Notebook: nanobody variants against an actinomycete sulfur carrier protein

Target: Sulfur carrier protein, from Actinomycetota (possibly one domain of it): MKVRLRNPDRIVEVDGPAQVSDMLAQLDINPETVLVIHDNTLVTAKAMLPADAEVEIRPVISGGSHG
Starting binder, a nanobody, numbered sequentially from its first residue: QVQLVESGGGSVQAGGSLRLSCVASGDTSIVSAIGWFRQAPGKEREGVAALRLRDGRTYYADSVKGRFTVSLDNAKNTVYLQMNSLKPEDTALYYCAASTLPNILTIAPEFYKYWGQGTQVTVSA

Co-folded model of the target and the binder:
């Protein structure tokens, strides 16, 4: 899958298919610090991303509390 | 603990070619990808090309696609950057770097943990 990170804009290819949580773990990204967008839709950590997904990751300004 | 040494830098006229080498040593079993990066004076370091060791997949910056090729020689434990059709804009200090993240492929520098000292490439008009 193709993952776009912001600030600065950059592309990371990640092996898929994968759950959002697994994709973030492969990137060593704390899921509490980001929002994940697929097909212009905010997706949750449990969502499955297909191998050909194009995904955007945006930082959370006032990060949520997650356990 | 991974050490990386670049070589093969030099001066060349525009349109020329150079091949850079990156030799990895130390605990190389943890290395998942080798990336090439460059930094020109007064500019931020930018990704050029990356190669993932387990499957040989590559990723290139748009500015070098079709001109630069990254490759692996397993017998010599060496990654190469073949640079063709060089332009003055390619003038920079070139670094190789190693990532330990096994399931990604990227030229984003924040995913690279070990860095070489760099080799200078100068392209004159």
């Amino acid at each position: 899958m193709k993952v776009r990170l912001r600030n600065p804009d950059r592309i990371v290819e990640v092996d898929g298919p994968a759950q959002v949580s697994d994709m973030l773990a492969q990137l060593d990204i704390n899921p509490e610090t980001v929002l994940v967008i697929h097909d212009n839709t905010l997706v949750t950590a449990k969502a499955m991303l297909p191998a050909d997904a194009e995904v955007e990751i945006r930082p959370v300004i006032s990060g949520g509390s997650h356990g | 603990q991974v050490q990386l040494v670049e070589s093969g830098g030099g001066s060349v006229q525009a349109g020329g070619s150079l091949r850079l080498s990156c030799v990895a040593s130390g605990d190389t079993s943890i290395v998942s990808a080798i990336g090439w990066f460059r930094q020109a004076p007064g500019k931020e370091r930018e990704g050029v090309a990356a190669l993932r060791l387990r499957d040989g997949r590559t990723y290139y910056a748009d500015s070098v696609k079709g001109r630069f090729t990254v490759s692996l020689d397993n017998a010599k434990n060496t990654v190469y950057l073949q640079m063709n059709s060089l332009k003055p804009e390619d003038t920079a200090l070139y670094y190789c770097a190693a990532s330990t993240l096994p399931n990604i492929l990227t030229i984003a520098p924040e995913f690279y943990k070990y860095w070489g000292q760099g080799t200078q490439v100068t392209v004159s008009a």

All structures and binding effects below are computed estimates, not measurements, and would need to be confirmed by experiment.

1. The first mutant was I104A + F111D, two swaps in the binder's CDR3 loop, made on the starting design. I104 had packed against the target's V12, and F111 had sat against the target's L5, V12 and L27, so both were greasy side chains on a greasy patch. The thing to know about I104A + F111D is that it was predicted to weaken the interaction with the target, and by a lot. The model gave no trustworthy placement for either new residue, so there were no new contacts to read. A likely reason is that the pair removed hydrophobic bulk and put a charge where the target offered oily side chains. The two swaps came together, so the loss could not be divided between them. The starting design remained the best so far.

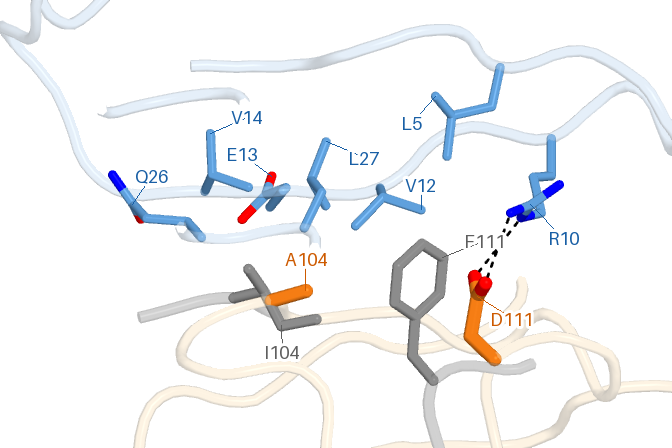
Close-up of I104A + F111D, with the old side chains in gray, the new ones in orange and target residues including L5, V12 and L27 in blue. In every panel, a dashed line is a polar contact in that particular model; the text counts only contacts that most of the models share.

2. Next came N103D, again on the starting design. N103, in CDR3, had paired backbone to backbone with the target's D15 and had also rested against D15 and Q26. The swap changed a neutral amide into an acid of nearly the same size. Honestly, the N103D mutant looked like a large step backward in predicted binding. The new D103 could not be placed with confidence. Since the shape hardly changed, the probable culprit was charge: a negative side chain had been set beside the target's own negative D15. The starting design was kept.

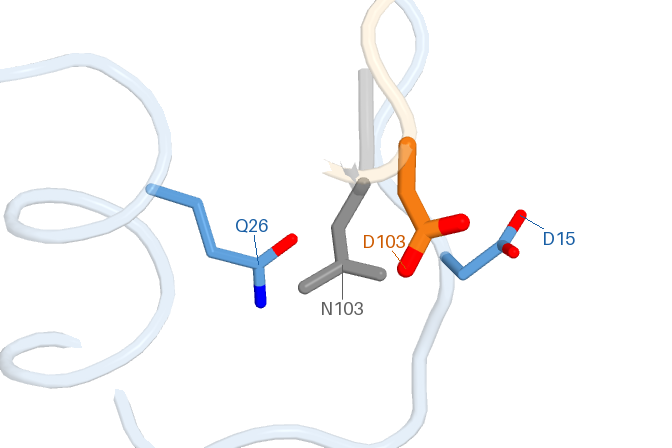
Close-up of N103D beside the target's D15 and Q26.

3. F111L tested position 111 by itself, on the starting design. F111 had packed against the target's L5, V12 and L27, and leucine kept the oily character while giving up the aromatic ring. Predicted binding change for F111L: a large decrease. No reliable pose came back for L111, so its contacts stayed unknown. The result suggested that being hydrophobic was not enough here, and that the flat ring of phenylalanine probably filled this patch better than a smaller branched chain. The starting design still stood as the best so far.

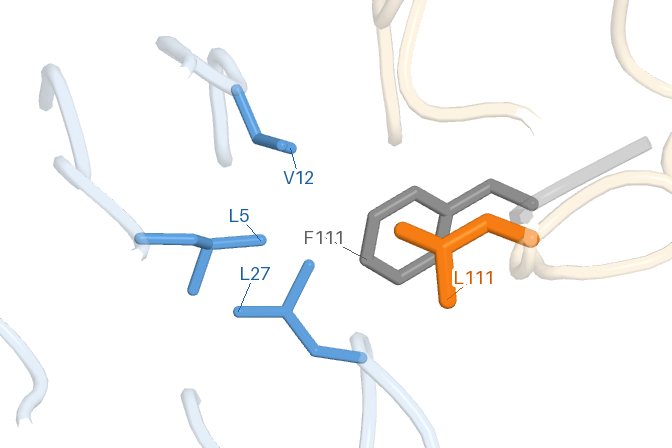
Close-up of F111L with the target's L5, V12 and L27.

4. L101D moved to the start of the same loop. L101 had made only a glancing contact with the target's Q26, and the swap replaced an oily side chain with an acid. The thing to know about L101D is that it was predicted to leave the interaction with the target about as it was. D101 made no lasting contact of its own, and I104 lost its packing on the target's V12. The small change at 101 itself fit the flat result, since L101 had contributed little there; why the loss at I104 carried no visible cost, the contacts did not explain. The swap was not carried forward.

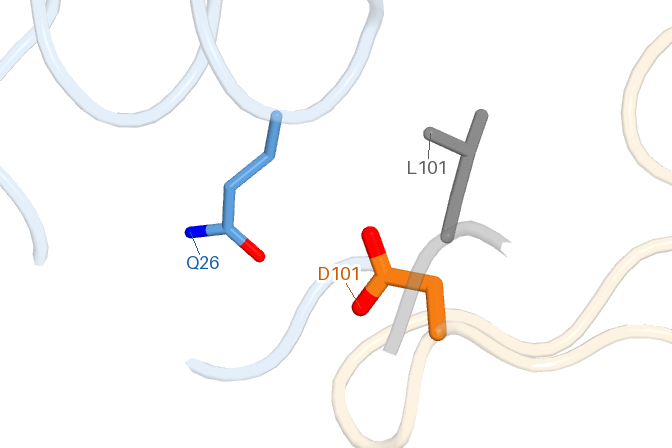
Close-up of L101D near the target's Q26.

5. F111Y returned to position 111 on the starting design. It kept the aromatic ring that had packed on the target's L5, V12 and L27, and added a hydroxyl group. Honestly, the F111Y mutant looked like an improvement in predicted binding. Y111 still packed on V12 and L27, though its contact with L5 was no longer listed, and its side chain gained a hydrogen bond to the backbone of L27. The likely benefit was a ring that stayed against the oily patch while its hydroxyl found a polar partner. F111Y was carried forward, so the best design so far was now the start plus this swap.

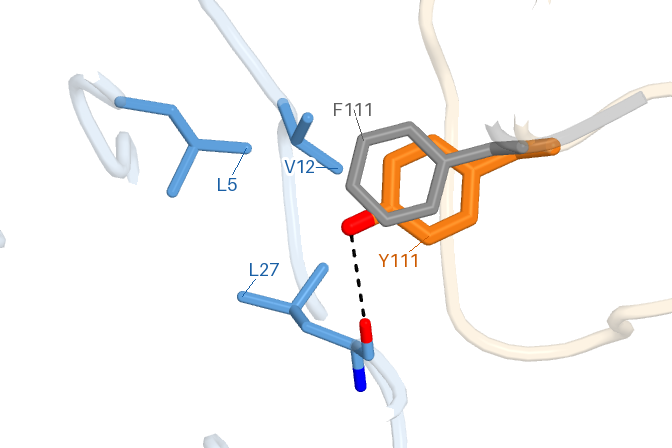
Close-up of F111Y with the target's L5, V12 and L27.

6. L105F + A108F put two large aromatic side chains into CDR3 of the new best design. L105 had held a backbone-to-backbone hydrogen bond with the target's E13, while the small A108 had lain against the target's R10. Predicted binding change for L105F + A108F: a large decrease. The local contacts survived: F105 kept the backbone bond and added packing on E13, and F108 still packed on R10. The losses were elsewhere, with Y59 leaving the target's I11, I104 leaving V12, and T106 giving up its hydrogen bond to the backbone of I11. Added bulk may have shifted the neighboring residues, but the trial did not show which phenylalanine was responsible. The best design so far was unchanged.

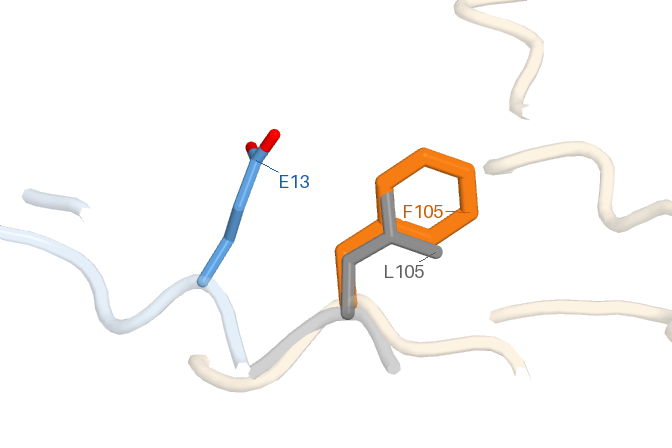
Close-up of L105F with the target's E13.

7. A108Q tried a longer, polar side chain at 108 in the best design so far. A108 had made a small packing contact with the target's R10. The thing to know about A108Q is that it was predicted to weaken the interaction with the target severely. Q108 had no dependable pose, so any new partner was a matter of guesswork. Glutamine carries no charge that would repel R10, which made its size the more likely problem at a position that had held only a methyl group. A108 stayed.

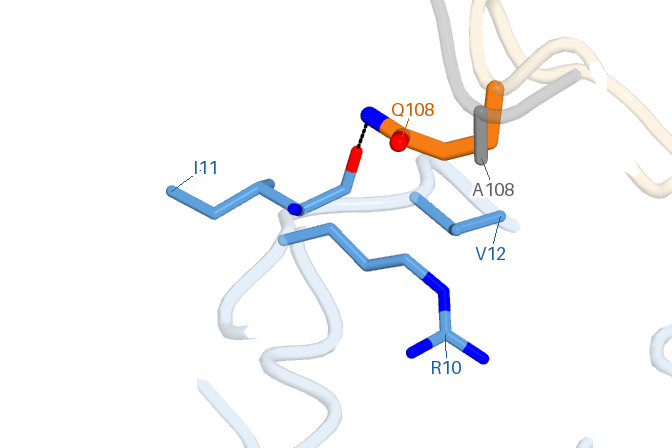
Close-up of A108Q with the target's R10, I11 and V12.

8. R52L went into CDR2, the binder's second loop, on the best design so far. R52 had formed a salt bridge with the target's D15, and leucine could offer neither a charge nor a hydrogen bond. Honestly, the R52L mutant looked like a big step backward in predicted binding. L52 was not placed with any confidence. The simplest reading was that D15 lost a positively charged partner and was given an oily side chain in its place. The neighboring R54, which also bridged to D15, evidently did not make up for the loss in the prediction. R52 was retained.

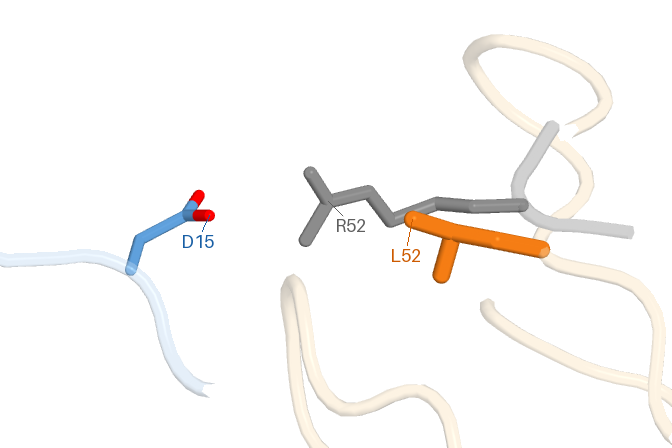
Close-up of R52L with the target's D15.

9. T106M came next in CDR3 of the best design so far. T106 had done two jobs: its side chain hydrogen-bonded to the backbone of the target's I11, and it packed against V12. Methionine is longer and oily, and has no hydroxyl. Predicted binding change for T106M: a large decrease. The pose of M106 was too uncertain to read. Losing the hydroxyl, and with it the hydrogen bond to I11, was a plausible cause, though the extra length could also have mattered. The best design so far kept T106.

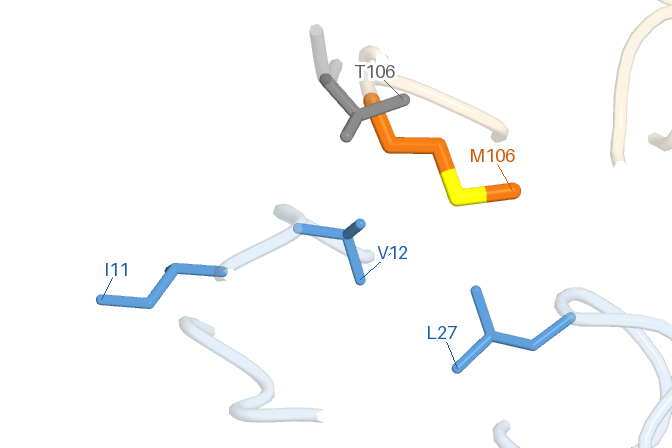
Close-up of T106M with the target's I11, V12 and L27.

10. R57H + L101N joined one swap in CDR2 to one in CDR3, on the best design so far. R57 had formed a salt bridge with the target's E13, while L101 had only brushed Q26. The thing to know about R57H + L101N is that it was predicted to leave the interaction with the target roughly unchanged. H57 held no stable contact, so the bridge to E13 was gone, and N103 lost its packing on D15. N101, however, made hydrogen bonds to both the side chain and the backbone of Q26. These gains and losses may have offset each other, but with two swaps at once that was only a possibility. Neither was carried forward.

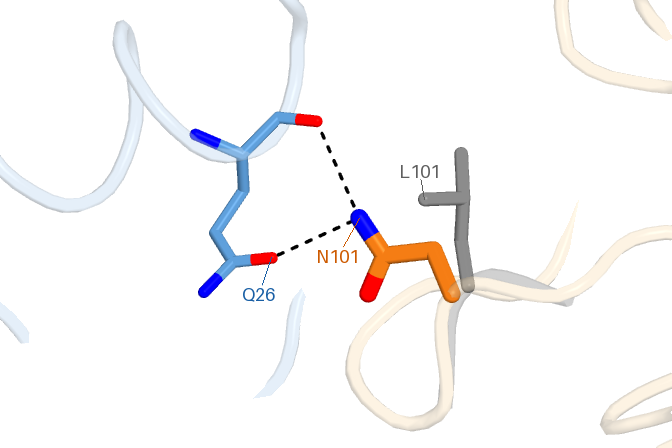
Close-up of L101N with the target's Q26.

11. E110I changed an acid to a branched oily side chain in CDR3 of the best design so far. E110 had packed on the target's R10 and formed a salt bridge with it. Honestly, the E110I mutant looked like a major step backward in predicted binding. I110 came back without a credible position. The likely reason was charge: R10 is positive, and isoleucine cannot pair with it as glutamate did. E110 stayed in the best design so far.

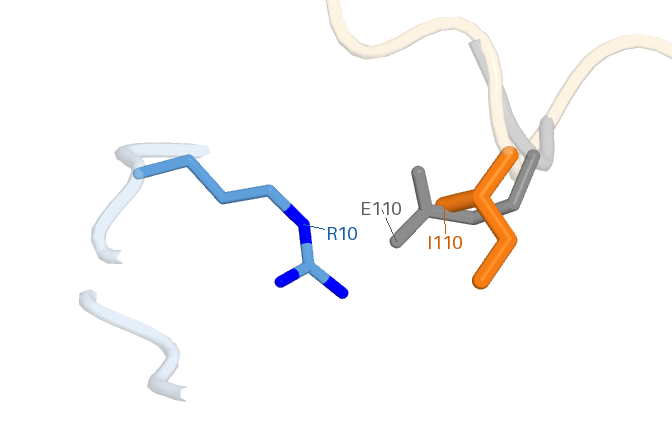
Close-up of E110I with the target's R10.

12. Y111I tested the tyrosine gained earlier, again on the best design so far. Y111 had packed on the target's V12 and L27, and its side chain had hydrogen-bonded to the backbone of L27. Predicted binding change for Y111I: a large decrease. I111 kept only a faint touch on L27, and I104 also lost its packing on V12. Isoleucine supplied oily bulk but neither a ring nor a hydroxyl, which agreed with the poor prediction for leucine at the same position. Y111 was kept.

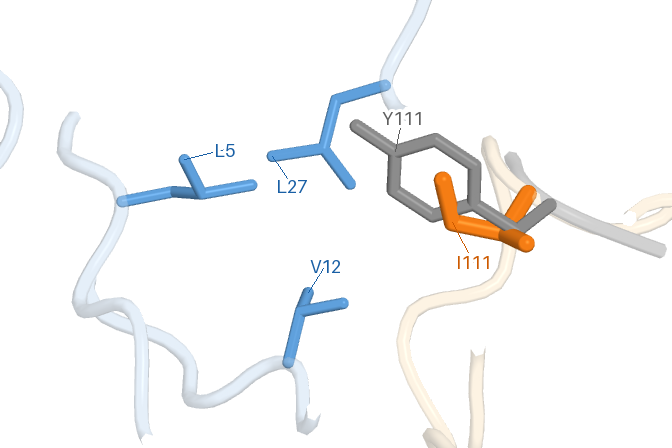
Close-up of Y111I with the target's L5, V12 and L27.

13. P102S + N103D changed two adjacent CDR3 residues in the best design so far. P102 had only grazed the target's D15. N103 had paired backbone to backbone with D15, packed on D15 and Q26, and hydrogen-bonded to Q26. The thing to know about P102S + N103D is that it was predicted to weaken the interaction with the target greatly. Neither new residue had a pose worth interpreting. N103D had given a similarly poor prediction alone on the starting design, so an acid facing D15 was again the likely problem; what P102S added could not be told. The best design so far did not change.

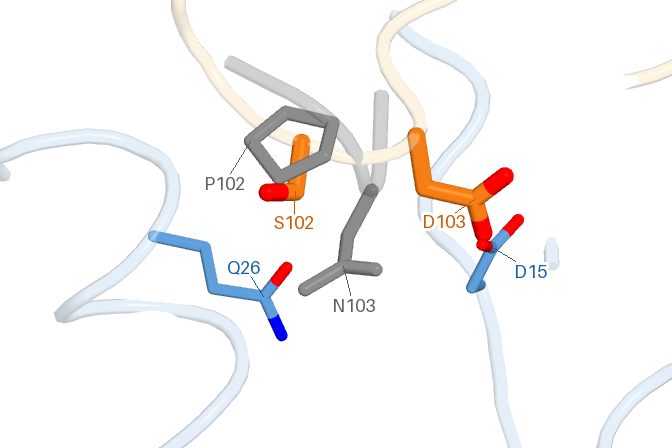
Close-up of P102S + N103D, with the mutant laid onto the earlier design's pose beside the target's D15 and Q26.

14. N103H put histidine at the same position in the best design so far. N103 had the same contacts as in the previous trial: the backbone pairing with D15, packing on D15 and Q26, and a hydrogen bond to Q26. Honestly, the N103H mutant looked like an improvement in predicted binding. H103 kept the backbone pairing and the packing, and its side chain exchanged the hydrogen bond to Q26 for one to D15. Histidine can hydrogen-bond to an acid and may carry some positive charge, which probably suited D15 better than aspartate did. The best design so far now carried F111Y and N103H.

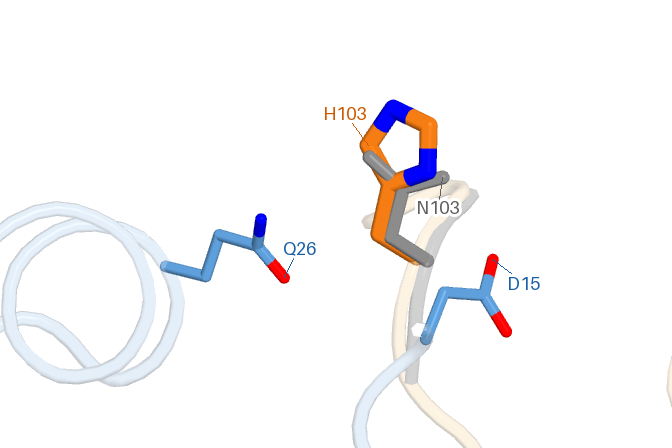
Close-up of N103H with the target's D15 and Q26.

15. L53I + L101R paired a CDR2 swap with a CDR3 swap on the best design so far. Neither L53 nor L101 had held a steady contact with the target in that design. Predicted binding change for L53I + L101R: an increase. I53 still touched nothing steadily, but R101 formed a salt bridge with the target's D28 and a side-chain hydrogen bond to the backbone of Q26. The new contacts pointed to R101, whose positive charge matched D28, although L53I was never tested alone and its share remained open. Both swaps were carried forward, joining F111Y and N103H.

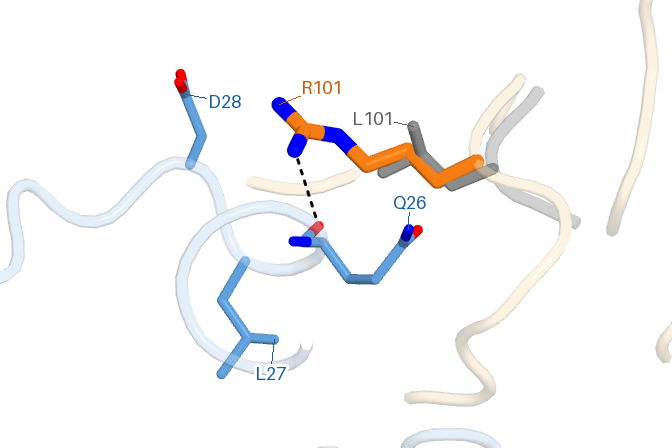
Close-up of L101R with the target's Q26, L27 and D28.

16. L105I was a conservative change in CDR3 of the best design so far, moving the branch point of an oily side chain. L105 had met the target's E13 through a backbone-to-backbone hydrogen bond. The thing to know about L105I is that it was predicted to leave the interaction with the target much as it was. I105 kept that bond and added packing on E13, while I104 gained packing on the target's V14. These extra contacts did not translate into a better prediction, and the contacts alone did not say why. L105 stayed.

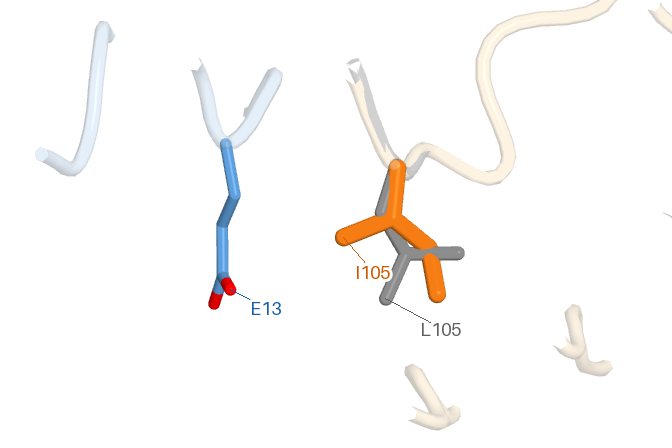
Close-up of L105I with the target's E13.

17. I104R + L105R placed two positive charges side by side in CDR3 of the best design so far. I104 had packed on the target's V12, and L105 had paired through its backbone with E13. Honestly, the I104R + L105R mutant looked like a steep step backward in predicted binding. Neither arginine was placed reliably. A charged side chain at 104 would have suited the oily V12 poorly, which offered one plausible reason, but the two swaps were not separated. The best design so far was left as it stood.

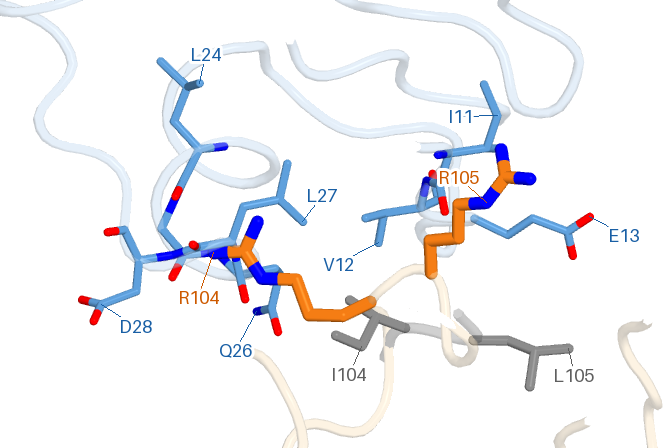
Close-up of I104R + L105R, with the mutant laid onto the earlier design's pose near target residues including V12 and E13.

The overall best was therefore the design from trial 15, carrying L53I, L101R, N103H and F111Y. It was predicted to bind far better than the start, with moderate confidence in its modelled interface.

Final binder sequence: QVQLVESGGGSVQAGGSLRLSCVASGDTSIVSAIGWFRQAPGKEREGVAALRIRDGRTYYADSVKGRFTVSLDNAKNTVYLQMNSLKPEDTALYYCAASTRPHILTIAPEYYKYWGQGTQVTVSA

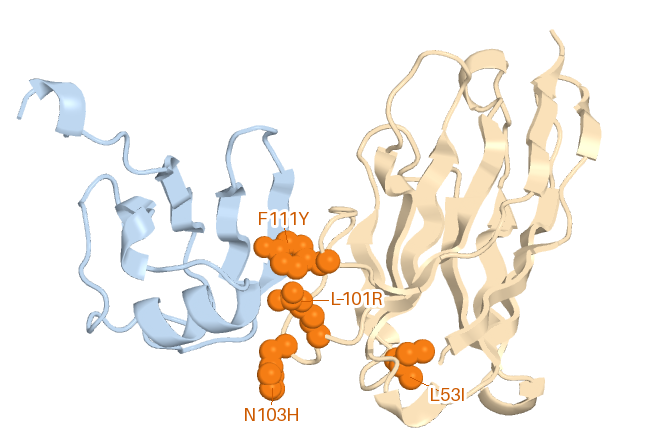
The whole final complex, with the target in pale blue, the binder in pale orange and the side chains that differ from the start as orange spheres.

What this target wants from a binder, as far as the predictions go, is charge matched at the edges and a well-filled oily patch between. At 111 they favored an aromatic ring with a hydroxyl, tyrosine over phenylalanine, against the target's L5, V12 and L27; leucine and isoleucine both fared badly. At 103, facing D15, they favored histidine over asparagine and disfavored aspartate. Arginine at 52 appeared important for D15, and glutamate at 110 for R10; an oily replacement at either was costly. Arginine at 101 looked useful for reaching D28 and Q26, with the caveat that it arrived alongside L53I, while aspartate there made little difference. T106 was best left as a small side chain with a hydroxyl, and A108 as a small one. Oily bulk at 104 seemed suited to V12, though it was only tested in combination. Position 105 accepted leucine or isoleucine equally; phenylalanine and arginine there appeared only in poor pairs. R57 bridged E13, but losing that bridge together with L101N showed no net cost, so its importance stayed unsettled. R54 and Y59 kept their contacts with the target and were never changed. The predictions advise against acids beside D15, oily side chains in place of the charged partners of D15 and R10, and extra length at 108.